An exposed helix that mixes tryptophans with glutamates and arginines poses an awkward chemical problem. A binder has to cover the flat aromatic rings while finding partners for charges of both signs close by. Here that surface belonged to a BON domain-containing protein from Pseudomonadota, and the binder was an antibody Fv. All structures and binding outcomes below came from computation, not measurement.

Target sequence: MAKEGWLTLEGDAEWQCQRNQVEAAARKVHGVKGVINRVVLKPRVAPVETKAKIENAFKRSAEVDAQHISVTADGGEVSLSGAVSSWSEKQEAERTAWRAPGVVRVHNHINIVG

Starting antibody: VH: QVHLEESGGGLVKPGGSLRLSCVASGFTFSHSEMSWIRQAPGKGLEWLSYIRGNGSGTSNADSMKGRFTISRDNARSSLYLQVHSLRVEDTAVYYCARDDDELAAGLIILSHWGQGTLVTVSS VL: QSALTQPPSASGTPGQRVTISCSGSSSDMDNYRLHWYQQLPGTAPKLLIYSNDFRPSGVPDRFSGSRSGTSASLAISGLRSEDEADYYCAASDPITETLVFGTGTKVTVL

In silico complex, binder last:
Amino acid sequence: MAKEGWLTLEGDAEWQCQRNQVEAAARKVHGVKGVINRVVLKPRVAPVETKAKIENAFKRSAEVDAQHISVTADGGEVSLSGAVSSWSEKQEAERTAWRAPGVVRVHNHINIVG
Amino acid sequence: QVHLEESGGGLVKPGGSLRLSCVASGFTFSHSEMSWIRQAPGKGLEWLSYIRGNGSGTSNADSMKGRFTISRDNARSSLYLQVHSLRVEDTAVYYCARDDDELAAGLIILSHWGQGTLVTVSS
Amino acid sequence: QSALTQPPSASGTPGQRVTISCSGSSSDMDNYRLHWYQQLPGTAPKLLIYSNDFRPSGVPDRFSGSRSGTSASLAISGLRSEDEADYYCAASDPITETLVFGTGTKVTVL
């Protein structure tokens, strides 16, 4: 969008460098007086896909009992809850969550019961 | 209060070996992942090795493979680094560091550091 | 193992905002998480920022981190003389459970 030598940039990007690169390219256009960058940063992976990948990884794990762990995802924010029998199992569940694509934060609310 | 204290540094000839130690207090040692990092005089930081809280898994920087072994003794709240075949370029301050168990497992977030122990490799 | 590149130095006067960039190779950085450390002269490093933009308890809010693709940035607003230090980014790979430090940036307060 251009208006009186001002460009407005819109759309989505996964990373700030992509947003910055689009703005830098727009500023190089002849006749541009300024740029308004409304490009929105969005996670690469949808929350439902992230949740499913983590749940499937738990099912494959010999160290984590998936039946007692619940996963929720909102954007790149993942929450783990439920119960495990040891500190090592709680940590392995968190490591498993961090390996999934698109994860930005993990909130590990798993209880240790024993 | 978290405290980490390295020891075992000193002057050593090329080809020699050393065992570095780090004694920890102020936290449940077995719950925290631990790392060794070094810094040559006037140079930047270089991560060397990592060990999980229960000792079940380790990882090493590619540049260090084959020459050193990280280990821990949770009963003594102690972390170790055994270094073999020392070279002049291994001269550095060696730090132990704790990955706080409340931050993130497996991301190697070095929340607490010791003061370092100097290793000098010289003929 | 990919290196993280930082400018060797940055400077500002008290009260200014200073930013430090941290750049890696393009394709391998998607899974990495970025952290920042401050090293005051003659001391061990201190954690400033973890997991791209989270600030641990006790770190002033004038320190902030951001991540964009293969690049990360540390910003120091309201620069103070005590901020004169070396600053290192670090990238962790949760798959291999490994870490690499950046080349370091010396910040000078004029």
């Amino acid at each position: 969008m251009a208006k009186e030598g001002w460009l407005t940039l819109e759309g989505d990007a996964e990373w700030q460098c992509q947003r910055n690169q689009v703005e830098a390219a727009a500023r190089k256009v002849h006749g541009v007086k300024g740029v308004i960058n409304r490009v929105v940063l969005k996670p690469r992976v949808a929350p439902v896909e992230t949740k499913a990948k983590i749940e499937n990884a738990f099912k494959r794990s010999a160290e984590v009992d998936a039946q007692h762990i619940s996963v929720t995802a909102d954007g790149g924010e993942v929450s783990l809850s439920g119960a495990v029998s040891s500190w090592s199992e709680k940590q392995e569940a968190e490591r498993t969550a961090w390996r999934a694509p698109g994860v930005v934060r993990v909130h590990n609310h798993i209880n240790i019961v024993g | 209060q978290v405290h980490l204290e390295e020891s075992g540094g000193g002057l050593v000839k090329p080809g020699g070996s050393l065992r570095l130690s780090c004694v920890a207090s102020g936290f449940t040692f077995s719950h925290s992942e631990m790392s060794w990092i070094r810094q040559a005089p006037g140079k930047g930081l270089e991560w060397l090795s990592y060990i999980r809280g229960n000792g079940s898994g380790t990882s090493n920087a590619d540049s260090m493979k084959g020459r050193f072994t990280i280990s821990r003794d949770n009963a003594r709240s102690s972390l170790y680094l055994q270094v073999h075949s020392l070279r002049v370029e291994d001269t550095a301050v060696y730090y132990c560091a704790r990955d706080d168990d409340e931050l993130a497992a497996g991301l190697i977030i070095l929340s607490h550091w010791g003061q370092g122990t100097l290793v000098t490799v010289s003929s | 193992q990919s290196a993280l590149t930082q400018p060797p130095s940055a400077s500002g006067t008290p009260g200014q905002r200073v930013t430090i960039s941290c750049s890696g190779s393009s394709s391998d950085m998607d899974n990495y998480r970025l952290h920042w450390y401050q090293q005051l002269p003659g001391t061990a490093p201190k954690l400033l920022i973890y997991s791209n933009d989270f600030r641990p308890s006790g770190v002033p809010d004038r320190f902030s981190g951001s991540r964009s693709g293969t690049s990360a940035s540390l910003a120091i607003s309201g620069l103070r003389s005590e901020d004169e230090a070396d600053y290192y980014c670090a990238a962790s790979d949760p798959i291999t459970e490994t870490l690499v430090f950046g080349t370091g940036t010396k910040v000078t307060v004029l």

Heavy-chain residues carry the prefix H:, light-chain residues L:, and target residues none. Numbering runs sequentially along each chain and follows no antibody scheme. Each variant was built on and compared with the reference, the best design up to that point.

## Variant 1: two heavy-chain loops

The first variant combined H:N54T, H:A104H and H:L107Q. In CDR-H2, H:Asn54 had hydrogen-bonded to Ser88, while H:Ala104 and H:Leu107 of CDR-H3 lay against Trp98. Predicted affinity decreased, and no reliable binding pose emerged. Polar groups may have suited the tryptophan less well than hydrocarbon did, but the three mutations could not be separated.

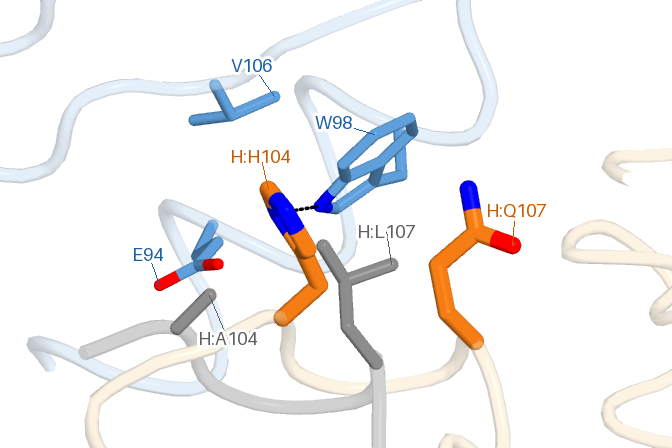
H:A104H and H:L107Q near Glu94, Trp98 and Val106, with old side chains in gray, new ones in orange and target residues in blue. The close-ups each come from a single predicted structure, whose polar contacts are dashed; a bond that most other predictions lack is treated as absent in the text.

## Variant 2: asparagine in CDR-H1

H:H31N replaced a histidine that rested on Trp87 and used its backbone to hydrogen-bond with Trp87 and Gln91. Predicted affinity fell. The asparagine kept the same contacts, so they did not explain the loss. Perhaps the histidine ring covered the indole better than a small amide could.

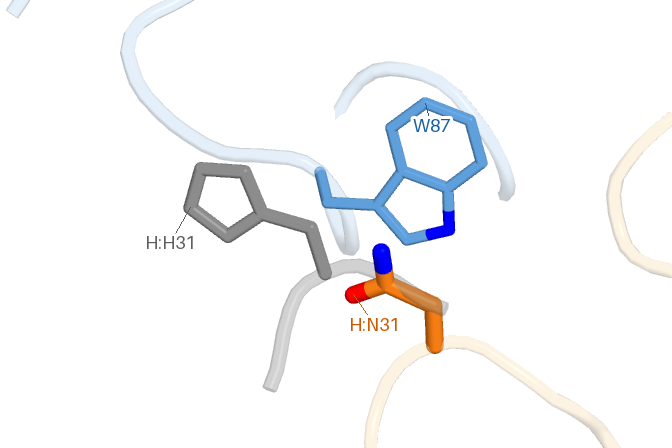
H:H31N beside Trp87.

## Variant 3: along the helix

Next came H:H31E, H:A105V and L:P94F. H:His31 had touched Trp87 and Gln91, H:Ala105 sat against Gln91 and Glu94 with a backbone hydrogen bond to the latter, and L:Pro94 met Trp98. Predicted affinity fell sharply, leaving no trustworthy pose. Losing the histidine ring or the rigid CDR-L3 proline could have been responsible, though neither was tested alone here.

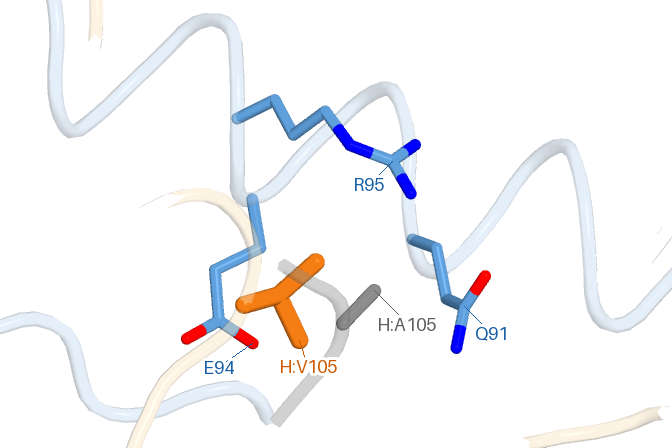
H:A105V among Gln91, Glu94 and Arg95.

## Variant 4: glycine, asparagine and lysine

H:L107G removed a side chain from Trp98, L:D30N neutralized the salt-bridge partner of Arg44, and L:S51K lengthened a residue that grazed Trp98 and Val104. The decrease in predicted affinity was large, and the complex could not be modelled with confidence. Plausible causes included an uncovered tryptophan and added positive charge facing an arginine-rich site.

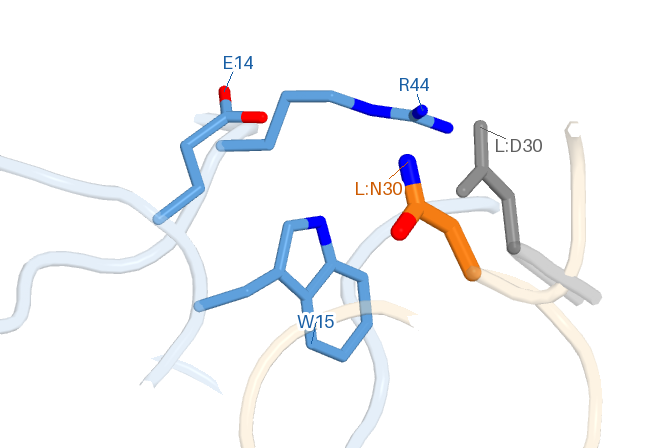
L:D30N overlaid on the reference pose near Glu14, Trp15 and Arg44.

## Variant 5: around the rim

This variant carried H:G106N, L:N31D and L:F54L. H:Gly106 had only brushed Arg95, L:Asn31 had no consistent contact, and L:Phe54 lay against Arg105. Predicted affinity dropped steeply, with no dependable pose to inspect. Glycine allows backbone shapes that most residues resist, and an aromatic ring can stack on arginine as leucine cannot, so either loss might have mattered.

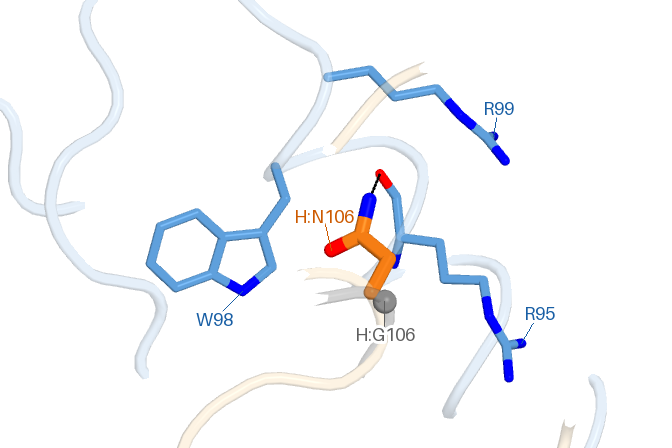
H:G106N near Arg95, Trp98 and Arg99.

## Variant 6: arginines and rings

H:H31R and L:F54Y changed the rings against Trp87 and Arg105, respectively. With them came H:R52Q, at an arginine that formed a salt bridge with Glu92 and lay along Arg95, close to the like charges of Arg95 and Arg99. Predicted affinity decreased greatly, and the pose became uncertain. Any relief from repulsion may have been outweighed by losing the salt bridge or by the other mutations.

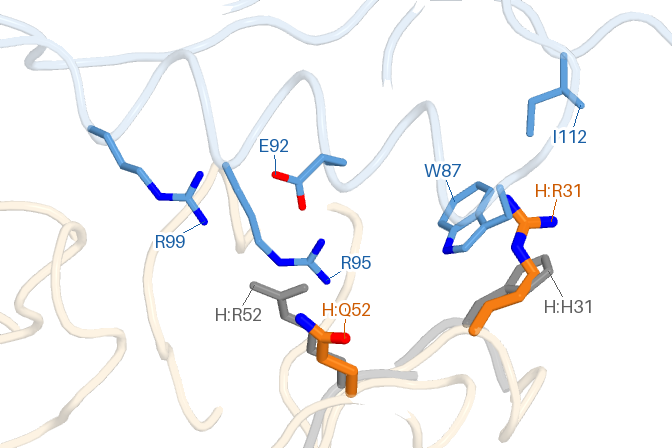
H:R52Q and H:H31R overlaid on the reference pose, with Trp87, Glu92, Arg95 and Arg99.

## Variant 7: tyrosine in CDR-L1

L:R33Y stood alone. The arginine had rested on Trp98 and hydrogen-bonded to the backbone of Val103. Predicted affinity rose, and this variant became the reference.

The tyrosine still lay against Trp98 and now hydrogen-bonded to the backbone of both Trp98 and Val103. Elsewhere, L:Pro94 gained contact with Arg99, while L:Asp30 lost its salt bridge to Arg44. Tyrosine probably suited this spot because it offered a ring and a hydrogen-bonding tip without bringing positive charge to an already basic surface.

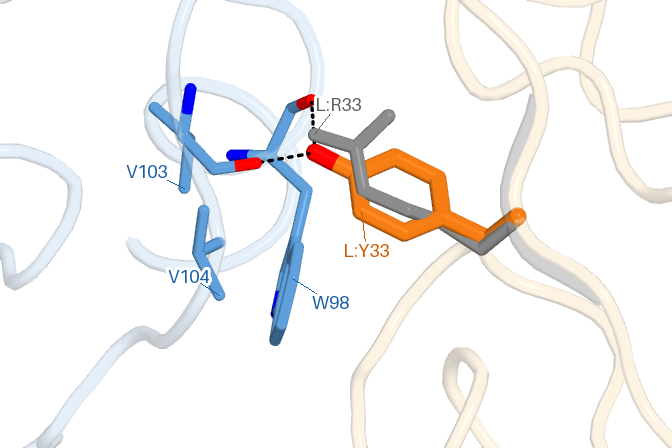
L:R33Y with Trp98, Val103 and Val104.

## Variant 8: peripheral positions

H:L103R and L:I95T altered residues that just reached Glu94 and Arg99, respectively, and L:N31L changed one with no steady partner. Predicted affinity decreased. The new residues stayed equally peripheral, and H:Arg103 formed no salt bridge with Glu94. The contacts offered no clear explanation.

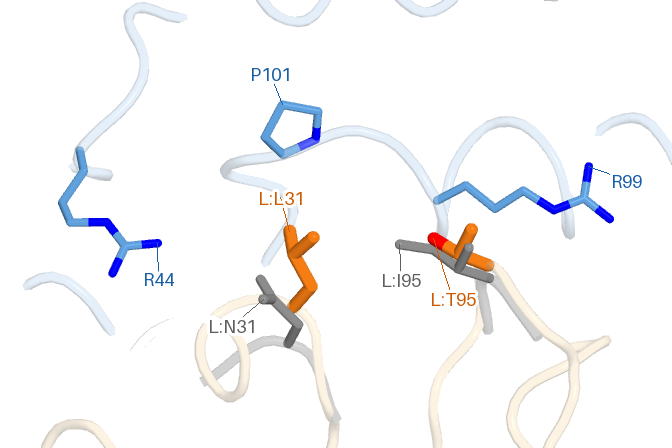
L:N31L and L:I95T near Arg44, Arg99 and Pro101.

## Variant 9: valine, serine and isoleucine

H:H31V, H:A105S and H:L107I changed residues that contacted Trp87, Glu94 and Trp98, in that order. A large fall in predicted affinity followed, without a credible pose. Valine lacked the histidine's ring, serine made a nonpolar contact polar, and isoleucine moved the leucine's branch toward the backbone. Any of these could have disturbed the fit.

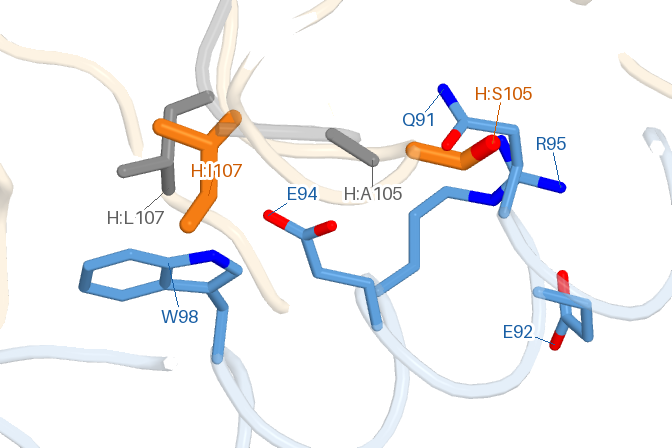
H:A105S and H:L107I overlaid on the reference pose, with Gln91, Glu94, Arg95 and Trp98.

## Variant 10: CDR-H2 and CDR-L3

H:R52T shortened the partner of Glu92. L:P94M replaced a proline that now touched Trp98 and Arg99 and made a backbone hydrogen bond to Arg99. Predicted affinity fell a long way, and no convincing complex was found. Threonine could not have kept the salt bridge and methionine may have loosened the loop, but their shares of the loss were unknown.

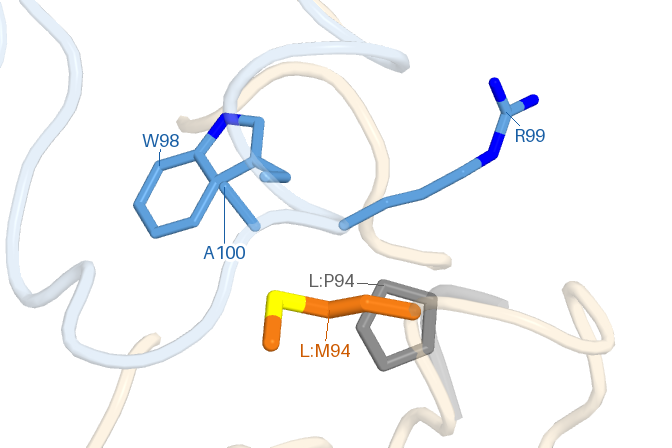
L:P94M overlaid on the reference pose beside Trp98, Arg99 and Ala100.

## Variant 11: within CDR-H3

H:D101E lengthened an acid that lay against Trp87. H:A105V enlarged the alanine that touched Glu94 and hydrogen-bonded to it through the backbone. Predicted affinity increased, and both mutations entered the reference.

H:Val105 kept that hydrogen bond and nestled against Gln91, Glu94 and Arg95. H:Glu101 only skimmed Trp87 and Gln91, and H:His31 lost its backbone bond to Trp87. The valine may have filled space among the hydrocarbon stems of the helix's polar side chains, though its effect was not isolated. Its presence here also suggested that the other mutations had caused the loss in variant 3.

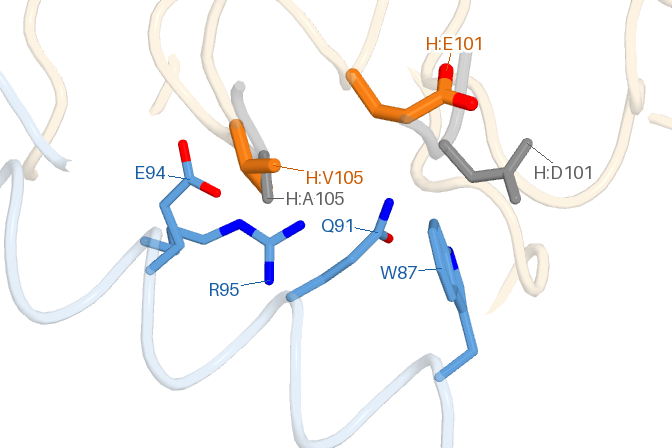
H:A105V and H:D101E with Trp87, Gln91, Glu94 and Arg95.

## Variant 12: aspartate in CDR-H2

H:N54D turned the amide that hydrogen-bonded to Ser88 into an acid of nearly the same shape. Predicted affinity decreased sharply, and the antibody could no longer be placed reliably. With only one mutation involved, charge was the likely cause: a carboxylate is costly to strip of water, and Glu92 lay just one helical turn from Ser88.

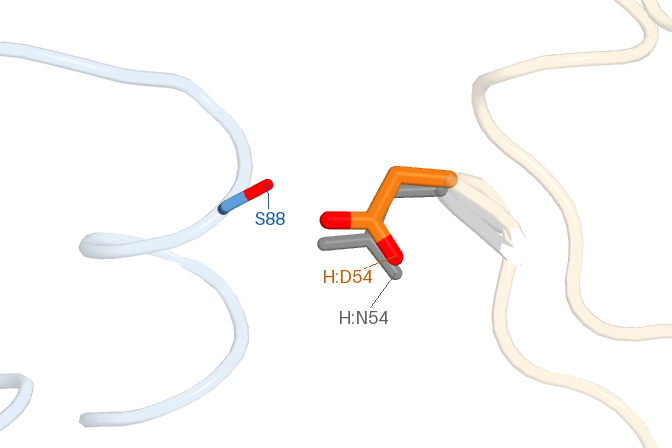
H:N54D overlaid on the reference pose next to Ser88.

## Variant 13: CDR-H1 and CDR-H2

H:E33D shortened the salt-bridge partner of Arg95, H:N54F replaced the hydrogen-bond partner of Ser88, and H:G57S changed a residue with no lasting target contact. Predicted affinity rose, and all three were carried forward.

H:Asp33 preserved the salt bridge, H:Phe54 spread across Trp87, Ser88 and Gln91, and H:Ser57 stayed clear of the target. New hydrogen bonds linked H:Tyr50 to Arg95 and L:Ser51 to the backbone of Val104. A broad, uncharged ring may have served this patch better than a small polar group, consistent with the earlier threonine and aspartate variants. Still, the gain belonged to the combination.

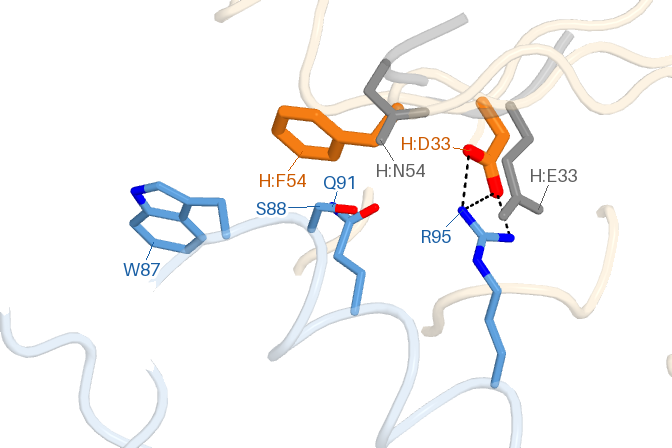
H:N54F and H:E33D with Trp87, Ser88, Gln91 and Arg95.

## Variant 14: tryptophan and valine

H:E101W put a large ring where glutamate had grazed Gln91, and H:L107V shortened the leucine on Trp98. Predicted affinity fell heavily, and no pose was well supported. The indole may have crowded the loop, or the valine may have fallen short of Trp98.

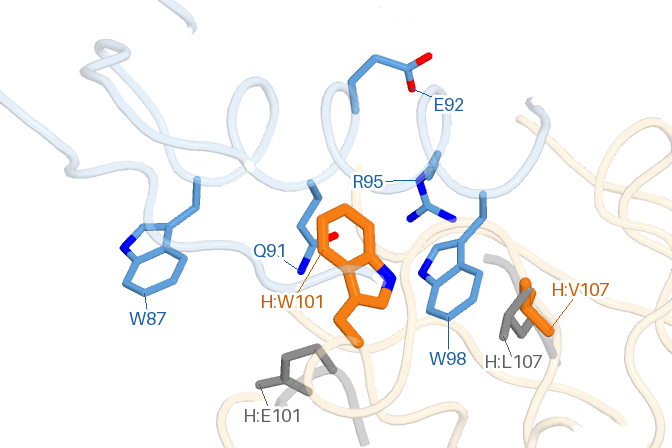
H:E101W and H:L107V overlaid on the reference pose, with Trp87, Gln91, Arg95 and Trp98.

## Variant 15: aliphatic side chains

This variant joined H:H31I, H:V105L and L:N52L. H:His31 had contacted Trp87 and Gln91, H:Val105 sat among Gln91, Glu94 and Arg95, and L:Asn52 had no regular partner. The result was a steep decrease in predicted affinity and an unresolved pose. Leucine might have overfilled the valine's space, although the histidine ring was also missing once again.

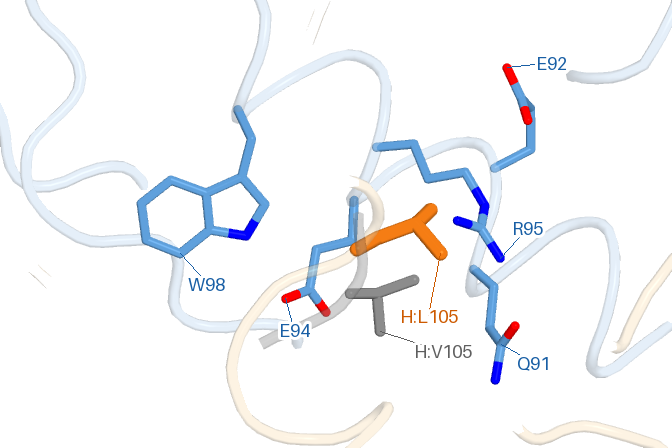
H:V105L overlaid on the reference pose near Gln91, Glu92, Glu94, Arg95 and Trp98.

## Variant 16: a pair of tyrosines

H:A104Y and H:L107Y put aromatic rings at two CDR-H3 positions that touched Trp98. Predicted affinity decreased substantially, with no reliable structure for the complex. Rings often pair well with tryptophan, but these may have needed more room than the loop allowed.

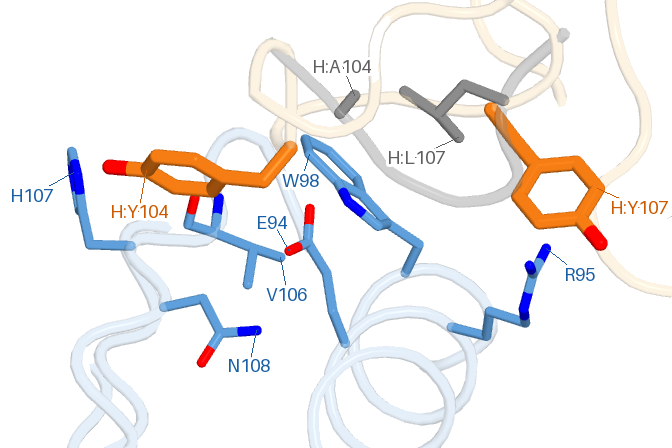
H:A104Y and H:L107Y overlaid on the reference pose around Glu94, Arg95, Trp98 and Val106.

## Variant 17: arginine in CDR-H3

H:A104R alone replaced the small alanine against Trp98. Predicted affinity fell markedly. The arginine still touched Trp98, but the pose shifted and L:Ser51 lost its hydrogen bond to the backbone of Val104. Together with the histidine and tyrosine variants, this suggested limited room at that position, and positive charge near Arg105 may have added to the cost.

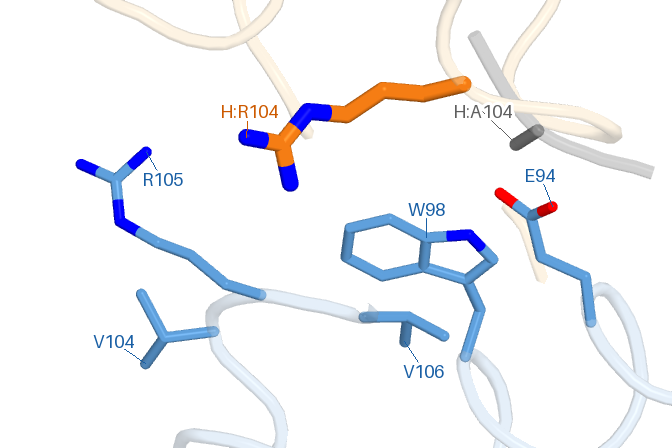
H:A104R with Glu94, Trp98, Val104, Arg105 and Val106.

## What the predictions favored

The best design overall was variant 13, carrying H:E33D, H:N54F, H:G57S, H:D101E, H:A105V and L:R33Y. Its predicted affinity was far higher than that of the starting antibody, though its modelled interface was only moderately confident.

Final antibody: VH: QVHLEESGGGLVKPGGSLRLSCVASGFTFSHSDMSWIRQAPGKGLEWLSYIRGFGSSTSNADSMKGRFTISRDNARSSLYLQVHSLRVEDTAVYYCARDDEELAVGLIILSHWGQGTLVTVSS VL: QSALTQPPSASGTPGQRVTISCSGSSSDMDNYYLHWYQQLPGTAPKLLIYSNDFRPSGVPDRFSGSRSGTSASLAISGLRSEDEADYYCAASDPITETLVFGTGTKVTVL

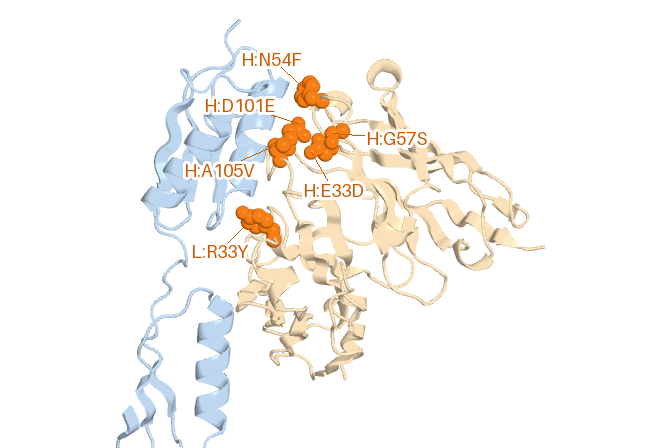
The whole final complex, with the target in pale blue, the antibody in pale orange and side chains that differ from the start as orange spheres.

The predictions favored covering both helical tryptophans with side chains of the right size. At Trp87, that meant the rings of H:His31 and H:Phe54. At Trp98, it meant neutral, hydrogen-bonding L:Tyr33 alongside small H:Ala104 and aliphatic H:Leu107. Between them, compact H:Val105 fitted against Gln91, Glu94 and Arg95.

Complementary charges surrounded this core. H:Arg52 paired with Glu92, H:Asp33 with Arg95, L:Glu97 with Arg95 and Arg99, and L:Asp53 with Arg105. H:Tyr50 and L:Ser51 added hydrogen bonds, L:Pro94 and L:Ile95 lay against Arg99, and L:Phe54 covered Arg105. Several of these residues were never mutated, so their roles rested on the model alone.

The clearest things to avoid, each shown by a single mutation, were aspartate in place of H:Asn54, arginine in place of H:Ala104 and asparagine in place of H:His31. Every variant that replaced H:Arg52, H:Leu107, L:Phe54 or L:Pro94 also had lower predicted affinity, though always with other mutations present. Overall, the predictions favored keeping the salt bridges along the helix, placing uncharged rings where there was room, and leaving the CDR-H3 contacts compact and nonpolar.